Biochemist: The target is the HTH CENPB-type domain of Saccharomyces cerevisiae protein PDC2.

Target sequence: DANRLRKPNNLLVRKILQEWISQSLWNGIPITSPIIQDTAQAVWHRIPAEHREGNGSFSYKWISNFLSKMDVNISV

Starting nanobody sequence: QVQLVESGGGMVQPGGSLRLSCAASGFTIDYSFMSWVRRAPGKGPEWVSSILVIIDFTLYADSVKGRFTISRDNAKNTLYLQMNSLKPEDTALYYCAKPKSGSGSGDYDWGQGTQVTVSS

Modelled complex:
């Protein structure tokens, strides 16, 4: 799987999601994995094309790994 | 250098309206989770409203839902808060806030704030 070998970085998507998730949790706003997935896909489609890597899909495995690097716990 | 300049505050009677502005520089608001936070005299900061600008996703504290509207103009790099049906308990110094990066902390860049006073 080329995506596993050269995993998309999607740095701008990650930066936007990190900010949104951390501030939502700080303010007591509910965040779930389906909401994160939908939001990641929406963000990916709205950023400039040069920042889009991969195909714009964000698996629950991707979300789990992303959240673990943020040191947060979110229900799947 | 991130700068946020709030304006549009003032004194109004209960039931009145004000529109706050937050002119941002040193970053584009397009990719940010932008917030309005207020601090009433002698109290800690209270979250009011946020927008994830890129997808126009808005959020409001229960105390302001239906009365306040967060919005922005990306071309002017400016965030707004339309405040309607103002109540005395809305009296506070209102700040526009941009989160600093980090692992869930409440660290913000913000300006000097703009005072809103609602009294008879």

Structural biologist: All structures and binding effects here are computed predictions, and none has been tested by experiment.

Biochemist: In the first trial, what is the expected affinity change for the binder mutation I55->V?

Structural biologist: None to speak of. I55, in CDR2, rests against the target's helical A42 and V43, and valine reaches both despite being one carbon smaller. Either branched hydrophobe seems to suit this patch. The starting design remains the current lead.

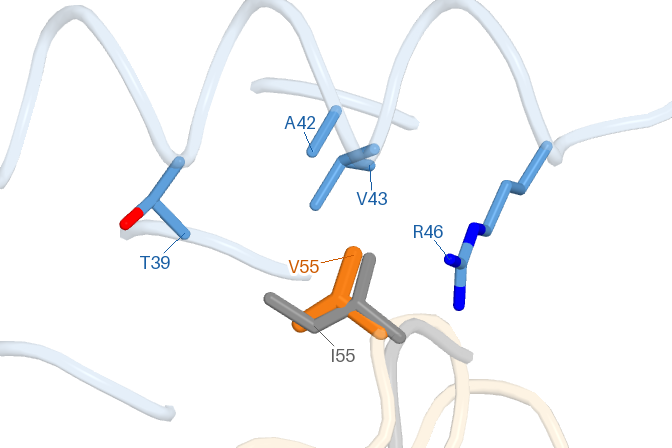
I55->V near target T39, A42, V43 and R46, with the old side chain gray, the new one orange and target residues blue. Each close-up shows one of several predicted models, with close polar atoms joined by dashes; a bond that most other predictions lack is treated as absent in the text.

Biochemist: Does combining I55->E, G104->R and S105->W make a better binder?

Structural biologist: No, it is predicted to be far worse, so the current lead stays. Originally, G104 and S105 in CDR3 only graze target S22 and W26, respectively. The variant cannot be placed reliably, so its contacts are unknown. A charge facing the target's nonpolar A42 and V43 could be costly, but no mutation can be singled out.

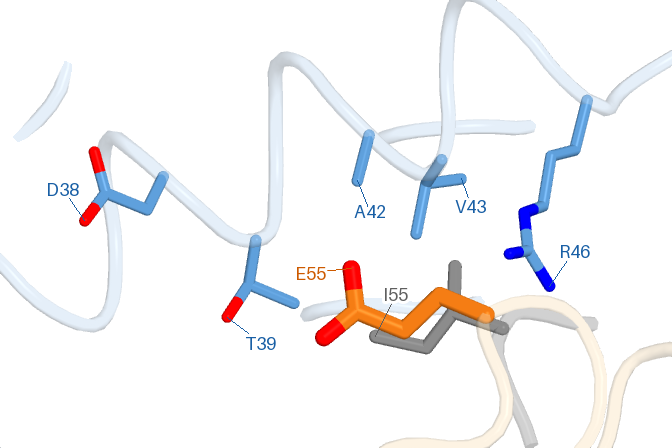
I55->E near target D38, T39, A42, V43 and R46.

Biochemist: Would G104->S make the binder better?

Structural biologist: Probably not; predicted binding looks unchanged. Serine, like glycine, only brushes target S22, which suggests little to gain here. A backbone hydrogen bond to target R46 passes from binder I54 to I55. The mutation is not kept.

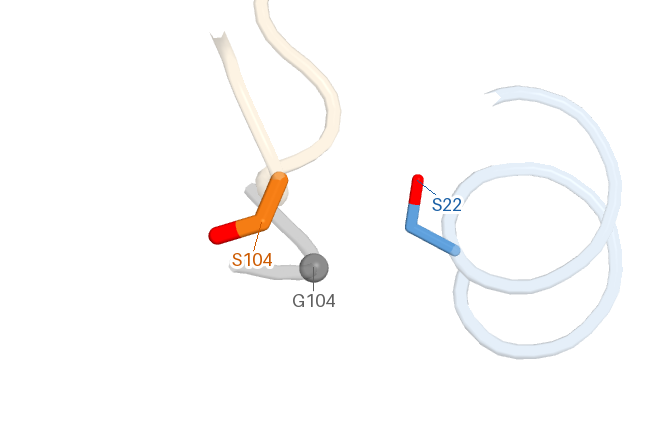
G104->S beside target S22.

Biochemist: What affinity change is expected from F33->R, I55->D and S105->N together?

Structural biologist: A large decrease, and all are dropped. F33, in CDR1, lies against target E19, W20 and Q23, with a backbone hydrogen bond to E19. The variant has no dependable modelled position to compare. Putting charges at two hydrophobic contact sites is a plausible cause, though their effects cannot be separated from that of S105->N.

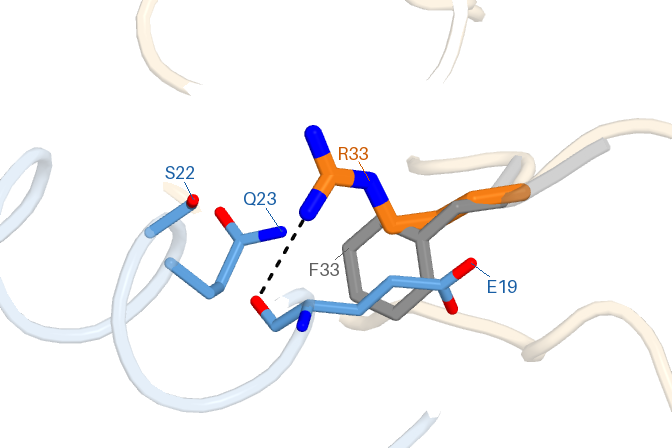
F33->R near target E19, S22 and Q23, with the old binder laid onto the new pose.

Biochemist: Does Y31->F make this a better binder?

Structural biologist: No, a worse one in the predictions. Y31, in CDR1, nestles against target L12, I16 and P48. Phenylalanine keeps I16 and P48 but loses L12, and binder I54 parts from target I47. The hydroxyl may help seat the ring, and new contacts elsewhere apparently fail to compensate. Tyrosine stays.

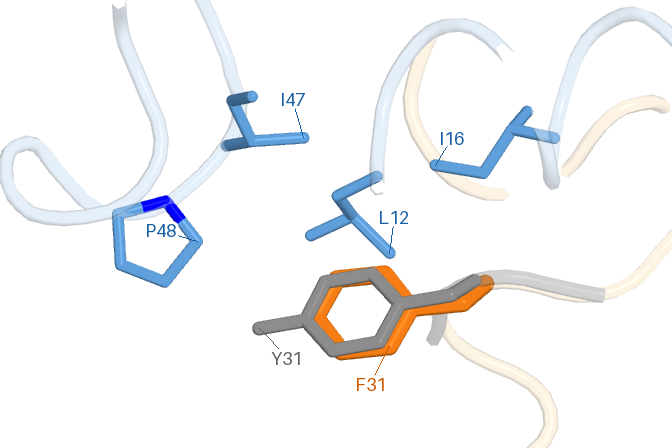
Y31->F among target L12, I16, I47 and P48.

Biochemist: Would G106->V improve the binder?

Structural biologist: Probably not; modelled binding is about the same. This CDR3 glycine skims target Q23 and W26, while valine finds no lasting contact, so its added hydrophobic surface seems unused. Neighboring binder residues gain backbone hydrogen bonds to Q23 and W26, but binder I54 loses its bond to target R46. The current lead stands.

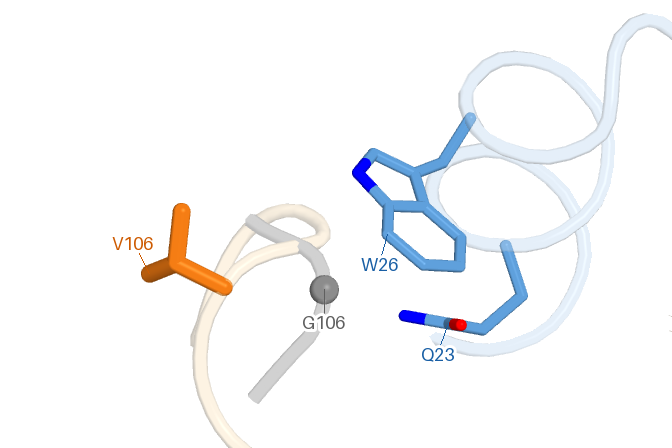
G106->V near target Q23 and W26.

Biochemist: What is the expected affinity change for Y108->N?

Structural biologist: An increase. Y108, in CDR3, both leans on and hydrogen-bonds to target Q23. Asparagine keeps a hydrogen bond without the ring's packing. Binder G106 also gains a backbone hydrogen bond to Q23, and binder I54 meets target I16. A compact amide may let the loop settle better around this polar site. This variant becomes the current lead.

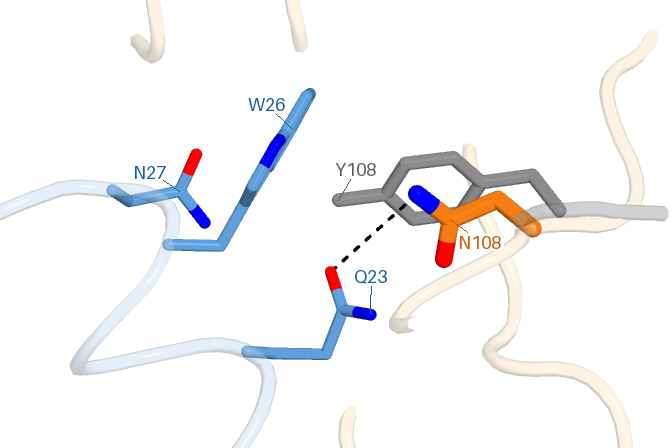
Y108->N near target Q23, W26 and N27.

Biochemist: Does adding P99->T make it a better binder?

Structural biologist: No, it is predicted to be no different. Threonine touches target E19 and Q23 just as this CDR3 proline does. The loop gains backbone hydrogen bonds to target E19, S22 and D71, but these may merely replace bonds to water. Proline is retained.

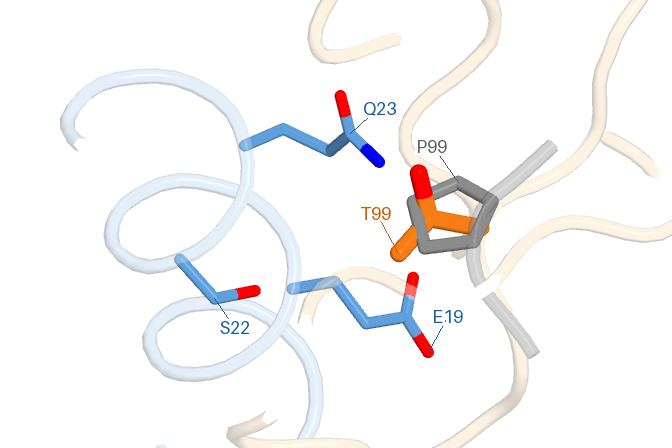
P99->T near target E19, S22 and Q23.

Biochemist: Would Y31->F, F33->L and G104->D together make the binder better?

Structural biologist: Probably not; predicted binding looks worse. F31 keeps target L12 and P48, trades I16 for I47, and adds a backbone hydrogen bond to K15. L33 keeps target E19 and Q23 but loses W20. D104 grazes target D71, where glycine has no stable partner. The whole binder shifts, taking its I55 off target A42 and V43 and its W47 off target I29. That lost hydrophobic packing may matter, and Y31->F is unfavorable alone, but each mutation's share is unclear. None is carried forward.

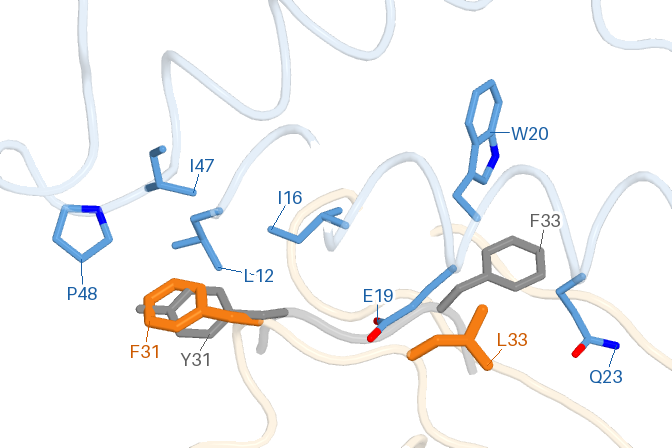
Y31->F and F33->L with target L12, I16, E19, W20, Q23, I47 and P48.

Biochemist: What affinity change is expected for F33->I?

Structural biologist: Essentially none. Isoleucine still meets target W20 and Q23 but gives up both the packing and the backbone hydrogen bond with E19. Binder S103 picks up target Q18 and E19, perhaps compensating. The aromatic ring seems dispensable, though the current lead is unchanged.

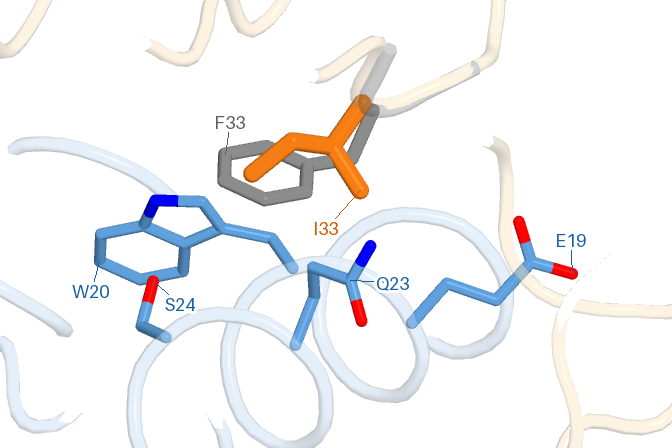
F33->I near target E19, W20, Q23 and S24.

Biochemist: Does D107->T give a better binder?

Structural biologist: No, computed binding is much the same. Either side chain at this CDR3 position hardly reaches target Q23, so the charge seems unimportant. Binder S103 and G104 gain contacts with target D71 and N73, respectively, while some packing on target I16, E19 and W20 is lost. Aspartate stays.

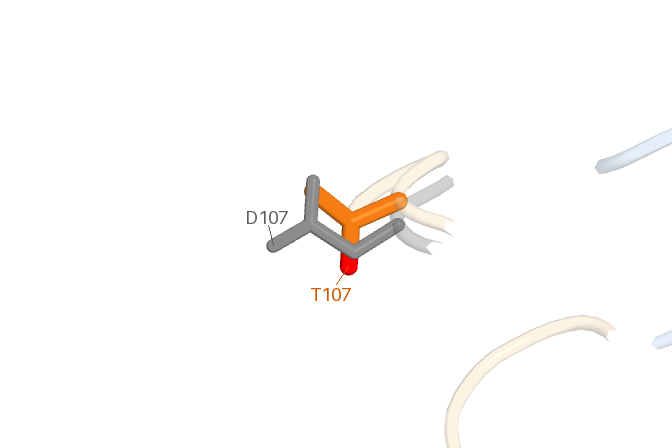
D107->T, with no target residue close enough to be drawn.

Biochemist: Would F33->Y make the binder better?

Structural biologist: Probably not; it looks unchanged in the predictions. Tyrosine reproduces phenylalanine's contacts with target E19, W20 and Q23, including the backbone hydrogen bond. Its hydroxyl finds no evident partner, and binder G106 loses its bond to Q23. The mutation is left out.

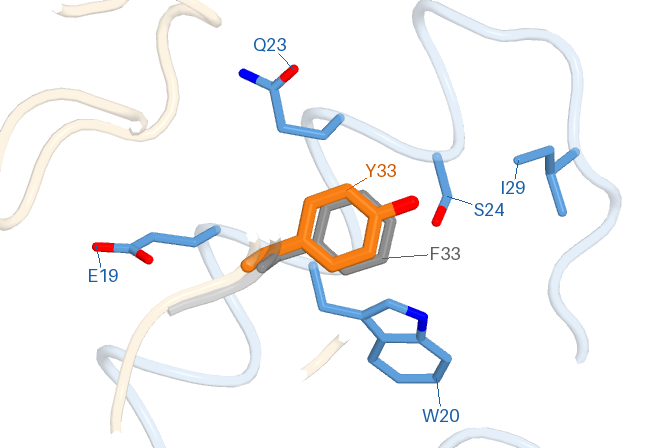
F33->Y near target E19, W20, Q23, S24 and I29.

Biochemist: What is the expected affinity change for F33->A?

Structural biologist: A slight increase. Alanine touches only target W20, giving up E19 and Q23. However, binder S35 now hydrogen-bonds to target Q23 and N27, and binder A97 gains a backbone bond to Q23 as G106 loses its own. Since isoleucine and tyrosine are neutral changes, it may take a much smaller side chain to let these neighbors approach the helix. F33->A joins Y108->N in the current lead.

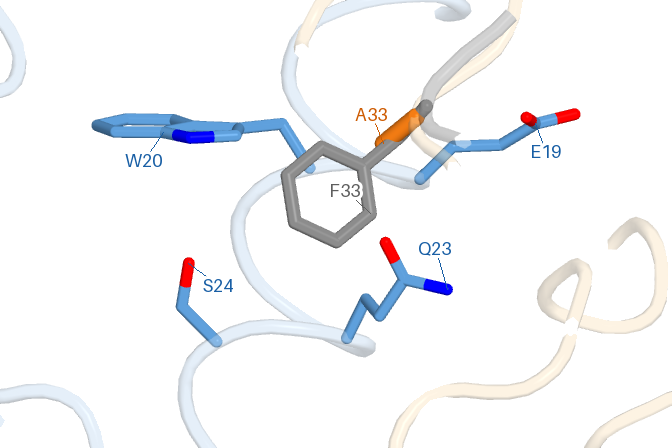
F33->A near target E19, W20, Q23 and S24.

Biochemist: Does the trial combining A97->Q, S103->L and N108->Q give a better binder?

Structural biologist: Yes, it is predicted to. All are in CDR3. Q97 keeps the backbone hydrogen bond to target Q23, and adds packing there and a hydrogen bond to target N27. In the current lead N108 only brushes target Q23 and W26, whereas Q108 lies against both and hydrogen-bonds to Q23. S103 skims target Q18, and L103 has no persistent contact.

Glutamine's reach and amide group plausibly suit this polar stretch, outweighing losses that include binder K98's salt bridge to target E19 and binder S35's bond to N27. No mutation can be credited alone, and all three are kept.

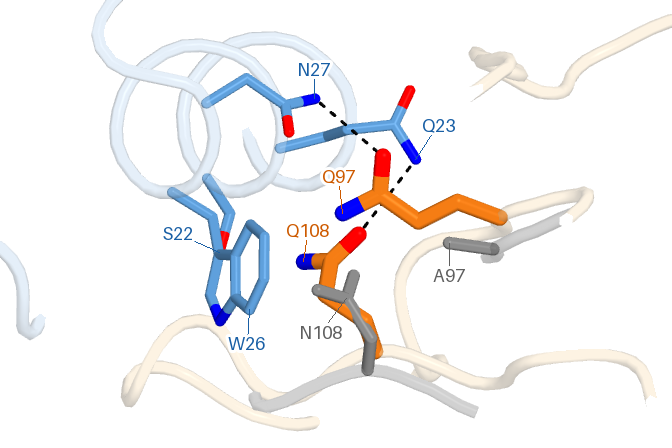
A97->Q and N108->Q with target S22, Q23, W26 and N27.

Biochemist: Which design is best overall?

Structural biologist: That one, which is predicted to bind far better than the start. Its net mutations are F33->A, A97->Q, S103->L and Y108->Q.

Final sequence: QVQLVESGGGMVQPGGSLRLSCAASGFTIDYSAMSWVRRAPGKGPEWVSSILVIIDFTLYADSVKGRFTISRDNAKNTLYLQMNSLKPEDTALYYCQKPKSGLGSGDQDWGQGTQVTVSS

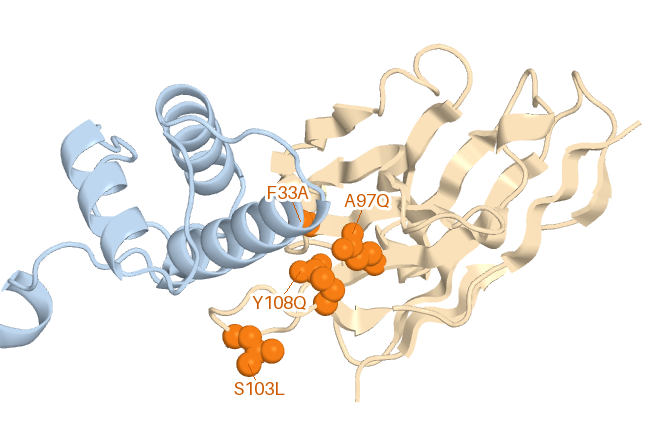
The final complex, with the target pale blue, the binder pale orange and side chains that differ from the start as orange spheres.

Biochemist: What does this target want from a binder?

Structural biologist: The predictions favor hydrophobic packing alongside a hydrogen-bond network. Binder Y31 covers target L12, I16 and P48, and tyrosine is preferred to phenylalanine there. Binder I54 and I55 together cover target A42, V43 and R46, with valine serving equally at 55. Binder L52 and F57 meet target W20, W47 and L59 meet target I29, and framework P45 and W110 meet target W26, though no trial varies these.

The network centers on target Q23 and N27. Here the predictions favor a small residue at binder position 33, by a slight margin, and an amide at 108, with glutamines at 97 and 108 in the best combination. Single mutations at 99, 104, 106 and 107 make little difference, even when hydrogen bonds appear nearby. The predictions argue against removing the hydroxyl of Y31 and against charges at 33 or 55, although the evidence on charge comes only from combined mutations.